A binder for this face of NapD, a bacterial chaperone, has to handle mixed chemistry: exposed strands carry aliphatic and aromatic side chains right beside lysine, arginine and aspartate. Covering the greasy parts risks burying a charge without a partner. The binder here is a nanobody, numbered sequentially along its chain, as is the target. All structures and effects on binding come from computer modelling, not from experiment.

NapD sequence: MNISSIVVKTRPEHLDAVKASLAGVDLCDLHFSDELGRIVVTVEGTDDADETAKLKIIQALPHVIGADFSYTYSGDEQE

Starting nanobody: QVQLQESGGGLVQAGGSLRLSCAASGSSYMILETDWDRQAPGKQRELVATIYSRGGTYYADSVKGRFTISRDNAKNTVYLQMNSLKPEDTAVYYCNALVVSRRGEYYAYWGQGTQVTVSS

Co-folded model of the target and the binder:
Amino acid sequence: MNISSIVVKTRPEHLDAVKASLAGVDLCDLHFSDELGRIVVTVEGTDDADETAKLKIIQALPHVIGADFSYTYSGDEQE
Amino acid sequence: QVQLQESGGGLVQAGGSLRLSCAASGSSYMILETDWDRQAPGKQRELVATIYSRGGTYYADSVKGRFTISRDNAKNTVYLQMNSLKPEDTAVYYCNALVVSRRGEYYAYWGQGTQVTVSS
Repeated sequence: MNISSIVVKTRPEHLDAVKASLAGVDLCDLHFSDELGRIVVTVEGTDDADETAKLKIIQALPHVIGADFSYTYSGDEQE
Repeated sequence: QVQLQESGGGLVQAGGSLRLSCAASGSSYMILETDWDRQAPGKQRELVATIYSRGGTYYADSVKGRFTISRDNAKNTVYLQMNSLKPEDTAVYYCNALVVSRRGEYYAYWGQGTQVTVSS
């Protein structure tokens, strides 16, 4: 089981709608958003294919300009 | 903290090409994605292109097919190759990076901007 970060981009006027849509995605947690329309989520997946399927679901959400995997930083909080 | 320095702007005739560079330095953070934005006098800032840390890209419709965003990880530098330039591409071009710290904190950093002027 892996946890991966995804950066999701939208226009600022659609930020709240996209955040609501992301809340409905299974095993997807929101960690950051900003006024420029950037959102960082984590998704939990069993393998590369499962994570790719979740990325494609996110890319297809209304108002999403784009999304791609990013680095996950697990710092001190996971000790 | 990350510092971003743009370069490569200048004056070019319509139909010409320029390559902009956005060099990142001083980073103890992981860069998650880098944007190129532009702003012409009296206009709103416009997203031009994005490159994500894992290689995905986005282009605004106005530049699609003419501009290419890329990254050289060894140099910690993101490029914007601008071909077939038009007078309407005249603007100050800014790079912006979203980063994450070791503690999971997210920050955005902007460069100072580089002027691109396309004459007819």

At the outset, the nanobody's CDR1 pairs Glu33 and Asp35 with target Lys9 and Arg38. CDR2 lies along NapD's strand from Ile65 to Tyr71, and CDR3 reaches its His31, Phe32, Val40 and Tyr73. Mutations always refer to the nanobody, and each variant is compared with the parent, the best design up to that point.

A108F in CDR3 is predicted to diminish binding. The alanine only grazes target Arg38, whereas the phenylalanine lies against NapD's Phe32, Asp34 and Arg38. The added contact does not pay, perhaps because the ring shields charged groups without offering them a hydrogen bond.

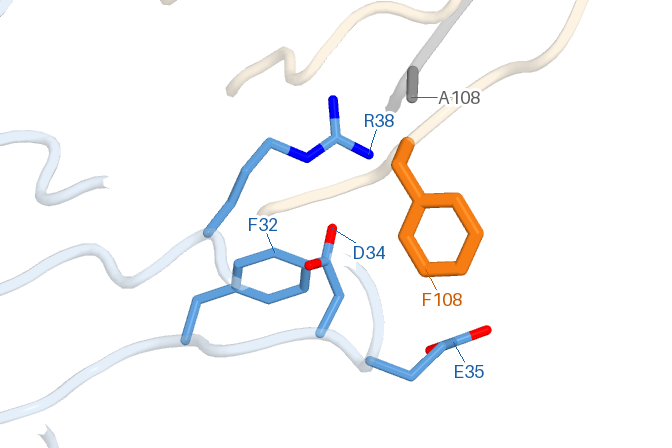
A108F near target Phe32, Asp34 and Arg38, with the old side chain gray, the new one orange and target residues blue. Dashes in these pictures mark polar contacts in a single prediction; the discussion ignores those that don't recur across predictions.

With S53D and R54K in CDR2 and Y106F in CDR3, predicted binding is essentially unchanged, so the parent stays. Asp53 hydrogen-bonds to the backbone of target Tyr71, while Lys54 and Phe106 keep their predecessors' partners. Binder Met30 loses touch with target Tyr73. Gains and losses may be cancelling.

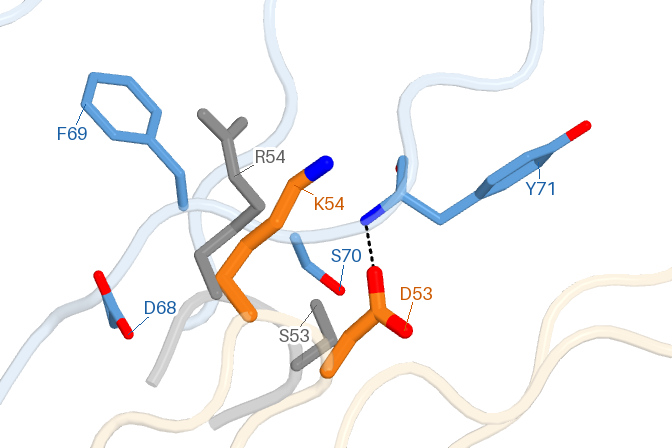
S53D and R54K beside target Asp68, Phe69, Ser70 and Tyr71.

Y52V in CDR2 is expected to give a weaker binder. The tyrosine spans NapD's Val7, Lys9, Ala67 and Asp68 and hydrogen-bonds to the Gly66 backbone. Valine reaches only target Asp68 and Ser70, and is probably too short to replace the ring and its hydroxyl.

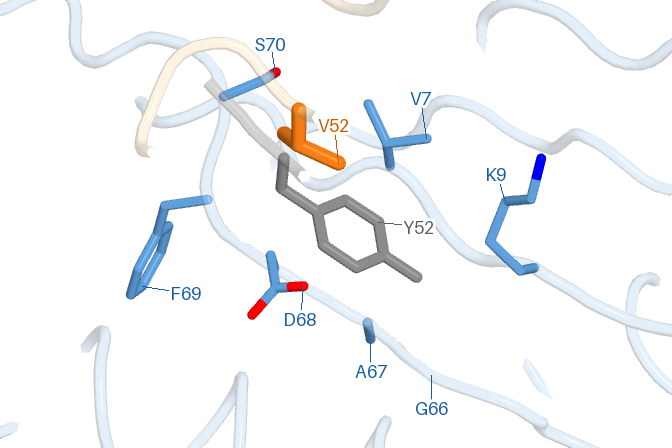
Y52V among target Val7, Lys9 and Gly66 to Ser70.

Together, M30R in CDR1 and S53G in CDR2 are predicted to boost binding, and this variant becomes the parent. Methionine rests on target Tyr71 and Tyr73; arginine hydrogen-bonds to Tyr71 and reaches Glu79. Gly53 makes little contact, but neighbouring Arg54 gains a backbone-to-backbone hydrogen bond with target Phe69, while binder Gly56 loses its bond to target Asp68. Glycine may let the loop settle against the strand, though neither mutation can be credited separately.

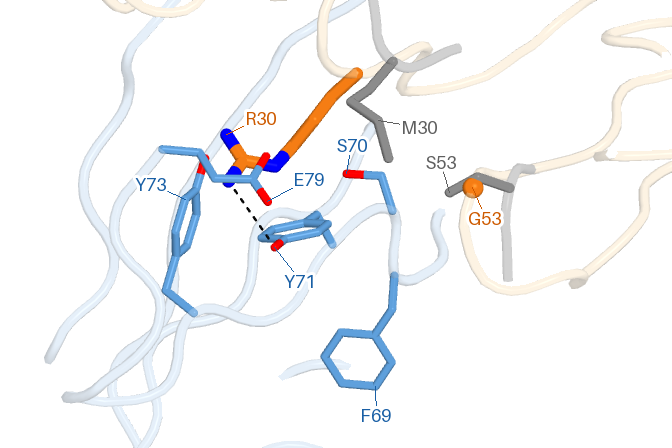
M30R and S53G with target Phe69, Ser70, Tyr71, Tyr73 and Glu79.

Predicted binding is reduced by Y106F on its own. Both rings sit against NapD's His31, Phe32 and Val40, so the contacts do not explain the cost of removing the hydroxyl.

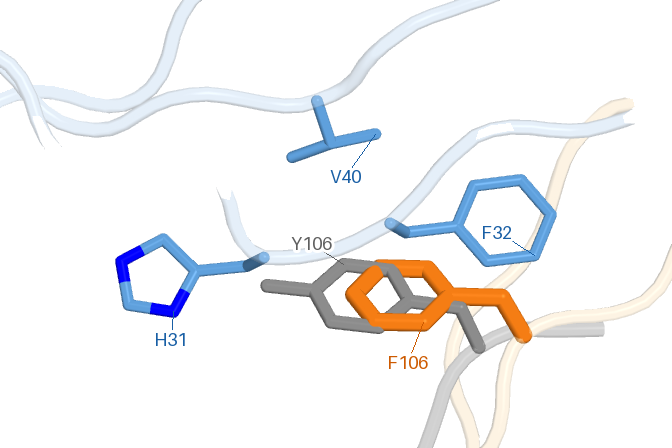
Y106F against target His31, Phe32 and Val40.

L32F in CDR1 is expected to reduce affinity sharply. The phenylalanine keeps the leucine's contacts with target Val40 and Ser70 and adds Ser5 and Tyr71. However, binder Leu98 loses target Val7 and Arg38, and binder Tyr106 loses target His31. The larger ring seems to crowd CDR3 away from the surface.

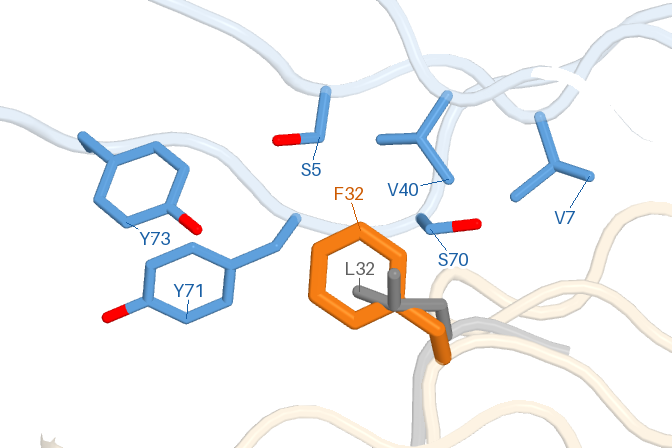
L32F among target Ser5, Val7, Val40, Ser70 and Tyr71.

Combining G56R in CDR2 with L98M in CDR3 is predicted to diminish binding greatly. Arg56 forms a salt bridge with target Asp68, which the glycine hardly reaches, and Met98 trades target Val7 for Val40. Meanwhile, binder Arg54 loses its backbone bond to target Phe69. An exposed ion pair may be poor compensation for a disturbed loop, although the methionine could also be responsible.

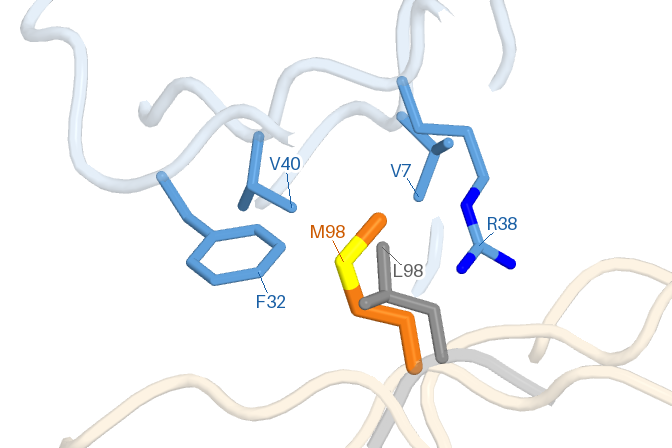
L98M with target Val7, Phe32, Arg38 and Val40.

Y58L in CDR2 is expected to make a stronger binder and is carried forward. The tyrosine touches only NapD's Ile65, while leucine also meets Gly66 and Lys9, the latter no longer contacted by binder Tyr52. A compact aliphatic side chain plausibly fits better between the isoleucine and the lysine's hydrocarbon stem.

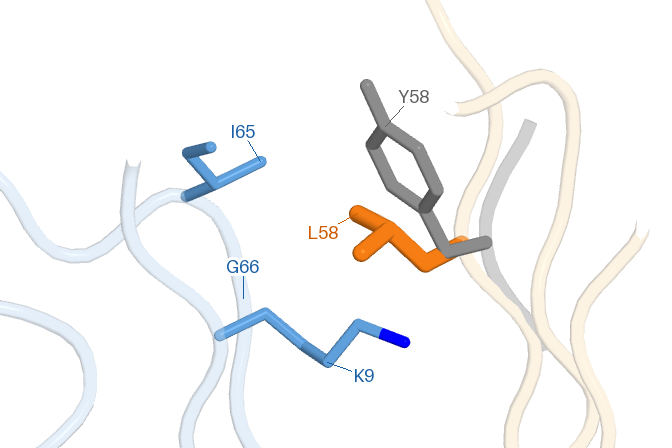
Y58L beside target Lys9, Ile65 and Gly66.

When Y106F is made in this new parent, predicted binding is again reduced. The ring keeps the same target neighbours, but binder Arg30 loses its hydrogen bond to target Tyr71. The repeat favors tyrosine here, even though the earlier combination with S53D and R54K showed no net penalty.

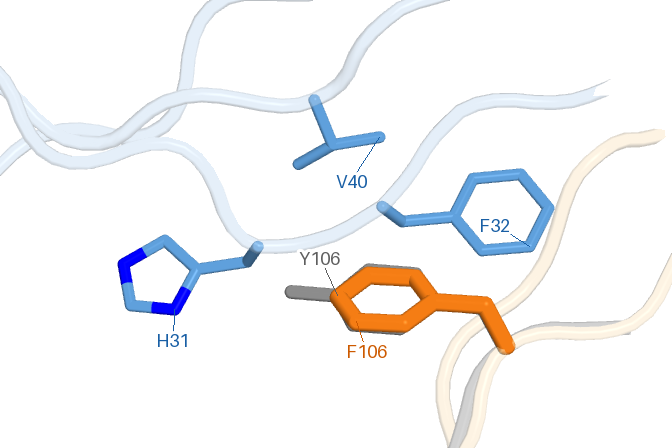
Y106F with target His31, Phe32 and Val40.

R54L in CDR2 plus V100L in CDR3 leaves predicted binding about the same, and the parent is retained. Leu54 gives up the arginine's hydrogen bond to target Thr72 but preserves the backbone bond to Phe69 and the packing along Phe69 to Tyr71. Neither residue at binder position 100 makes a lasting contact. The charge at position 54 appears dispensable.

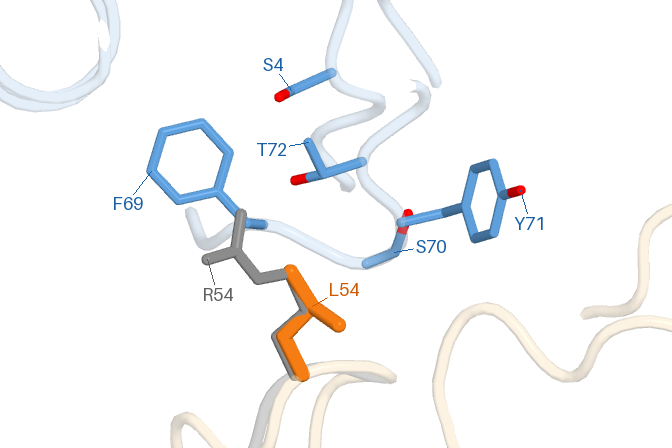
R54L along target Phe69, Ser70, Tyr71 and Thr72.

The variant with Y52R and G53D in CDR2 and N96V in CDR3 is expected to be a much weaker binder. Arg52 and Asp53 find hydrogen bonds to the target's Val7 backbone and Ser70, respectively. But the aromatic ring is gone, Val96 cannot reproduce the asparagine's hydrogen bond to target Arg38, and binder Arg54 loses its backbone link to target Phe69. Any of these losses could contribute.

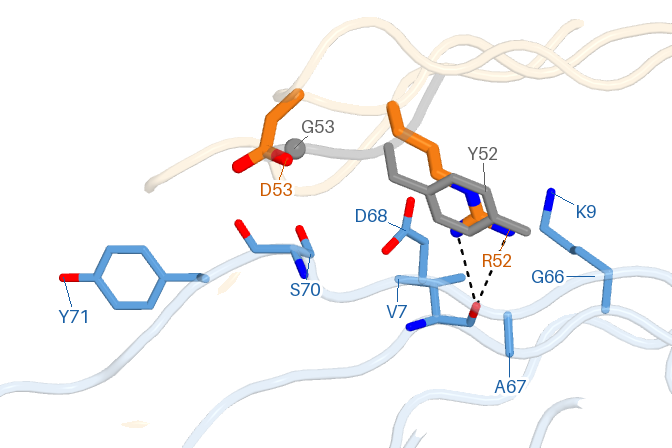
Y52R and G53D near target Val7, Ala67, Asp68 and Ser70.

E33I in CDR1, R54L in CDR2 and A108S in CDR3 are together expected to enhance affinity, giving a new parent. Ile33 abandons the glutamate's salt bridges to target Lys9 and Arg38 and sits against Val7 and Lys9. Ser108 adds a hydrogen bond to target Arg38, and Leu54 keeps the backbone pairing. Binder Asp35 still serves both positive charges, which may make a second acid unnecessary. The individual contributions remain unresolved.

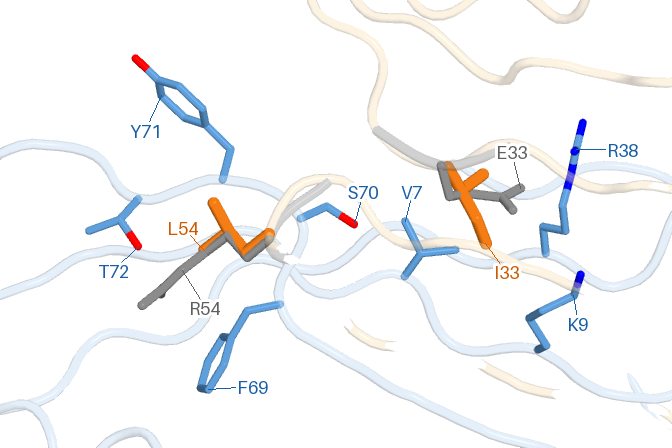
E33I and R54L with target Val7, Lys9, Arg38 and Phe69 to Thr72.

Predicted binding is greatly reduced by T50V in CDR2 with L98P in CDR3. Valine lacks the hydroxyl that bonds to target Lys9, and proline contacts target Arg38 in place of Phe32. The nanobody shifts, breaking the hydrogen bonds of its Leu54 and Ser108. Proline may also distort the backbone at the base of CDR3.

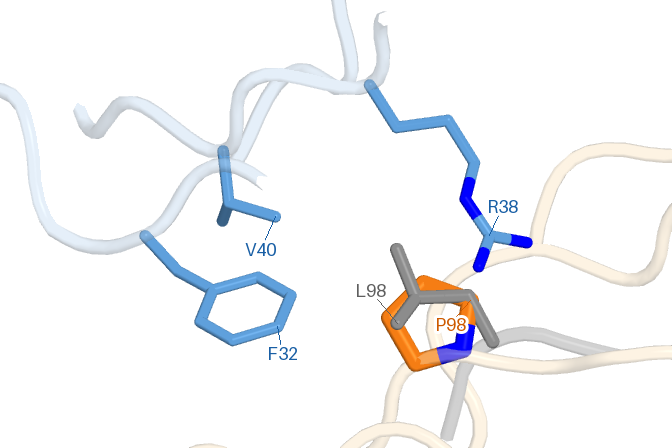
L98P near target Phe32, Arg38 and Val40.

D35V in CDR1 with Y52I in CDR2 is predicted to diminish binding severely. Val35 forfeits the salt bridges to target Lys9 and Arg38, and Ile52 loses the tyrosine's packing and backbone hydrogen bond at target Ala67. The binder moves, and its Arg30 leaves target Tyr71. With Glu33 already replaced, the two basic side chains probably lack an acidic partner.

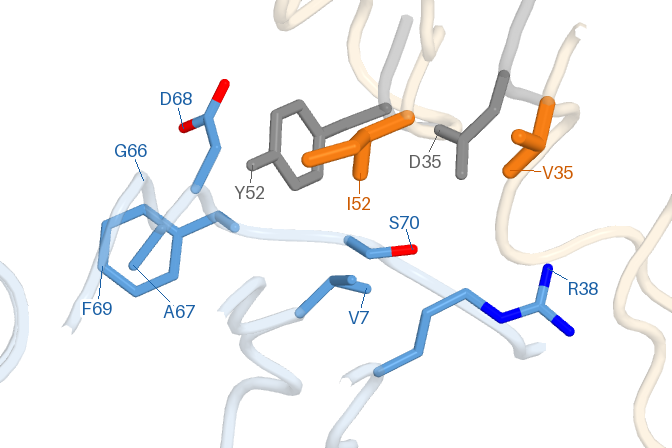
D35V and Y52I with target Val7, Arg38 and Gly66 to Ser70.

A far weaker binder is expected from R30M in CDR1 with L54M and G56Y in CDR2. Met30 still touches target Tyr71 but loses the hydrogen bond. Tyr56 covers target Ala67 and Asp68, while Met54 barely meets the strand and lacks the backbone bond to Phe69. As with G56R, bulk at position 56 may disturb the loop, but neither variant isolates it.

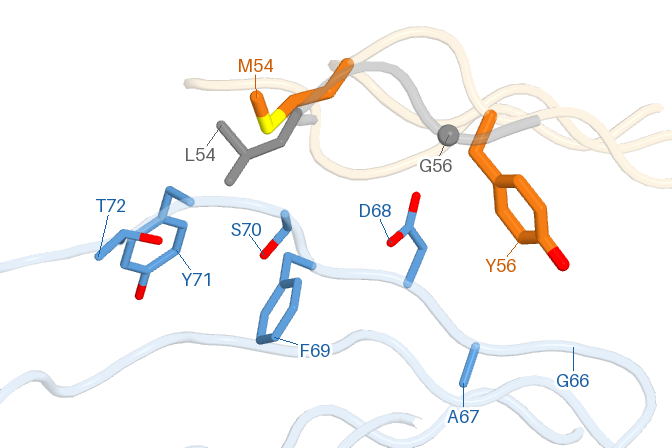
L54M and G56Y along target Gly66 to Thr72.

G53R in CDR2 and L98I in CDR3 are jointly expected to reduce affinity by a wide margin. Arg53 leans on target Ser70, and Ile98 adds target Arg38 and Val40 to the leucine's Phe32 contact. Yet binder Thr50 and Leu54 lose their hydrogen bonds to target Lys9 and Phe69, suggesting that the extra packing comes at the expense of CDR2's fit.

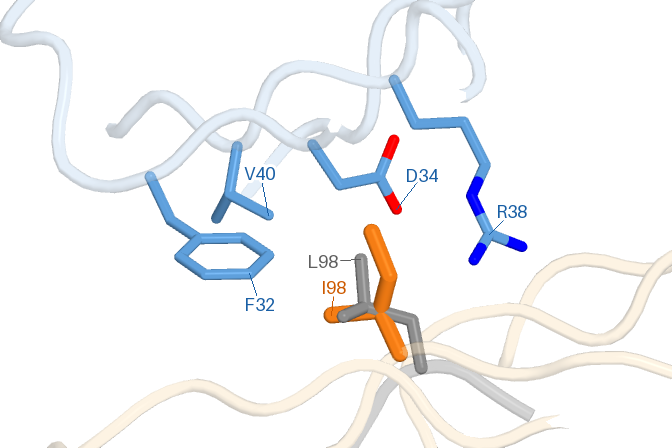
L98I with target Phe32, Asp34, Arg38 and Val40.

With D35L in CDR1 and Y52R and G53L in CDR2, predicted binding is drastically reduced. No reliable bound arrangement emerges, so new contacts cannot be assigned. The mutations remove the acid facing target Lys9 and Arg38, replace the ring over target Val7 and Ala67, and add bulk to the loop. Repulsion between binder Arg52 and target Lys9 is one possible factor.

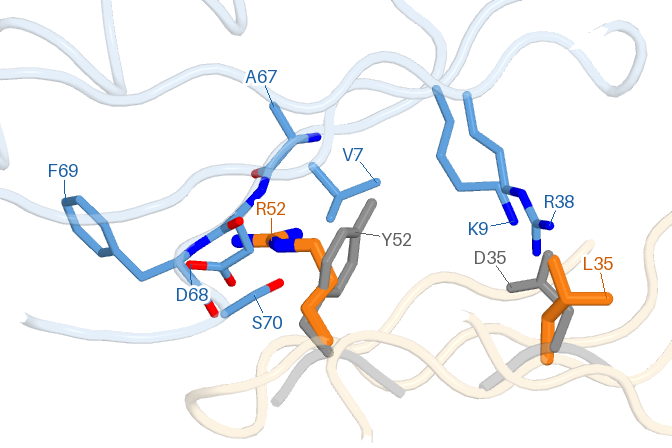
D35L and Y52R, laid onto the parent's pose, with target Val7, Lys9, Arg38 and Ala67 to Ser70.

The best design overall carries M30R, E33I, S53G, R54L, Y58L and A108S. Its predicted binding is greatly improved over the start, and its interface is modelled with confidence.

Final nanobody: QVQLQESGGGLVQAGGSLRLSCAASGSSYRILITDWDRQAPGKQRELVATIYGLGGTLYADSVKGRFTISRDNAKNTVYLQMNSLKPEDTAVYYCNALVVSRRGEYYSYWGQGTQVTVSS

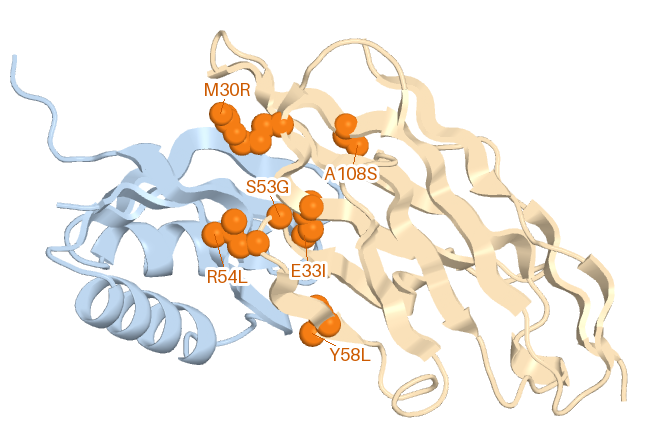
The whole final complex, with NapD pale blue, the nanobody pale orange and the side chains that differ from the start as orange spheres.

The predictions favor a binder that meets NapD's Lys9 and Arg38 with one acid, Asp35, supported by the neutral hydrogen-bonding side chains of Thr50, Asn96 and Ser108. Along the target's Ile65 to Tyr71 strand, they favor tyrosine at binder position 52, leucine at 58, a hydrogen-bonding arginine at 30, and backbone pairing through position 54, where leucine or arginine serves. Glycines at 53 and 56 accompany that pairing. Binder Leu32, Ile33, Leu98 and Tyr106 cover the target's Val7, Phe32 and Val40, and framework Trp110 rests on target Leu36.

The predictions disfavor phenylalanine at binder positions 32, 106 and 108, and valine at 52. They also argue against replacing Asp35 or Leu98 or enlarging Gly56, although that evidence comes only from combined mutations. Extra contacts tend not to help when existing hydrogen bonds or packing are lost along the way.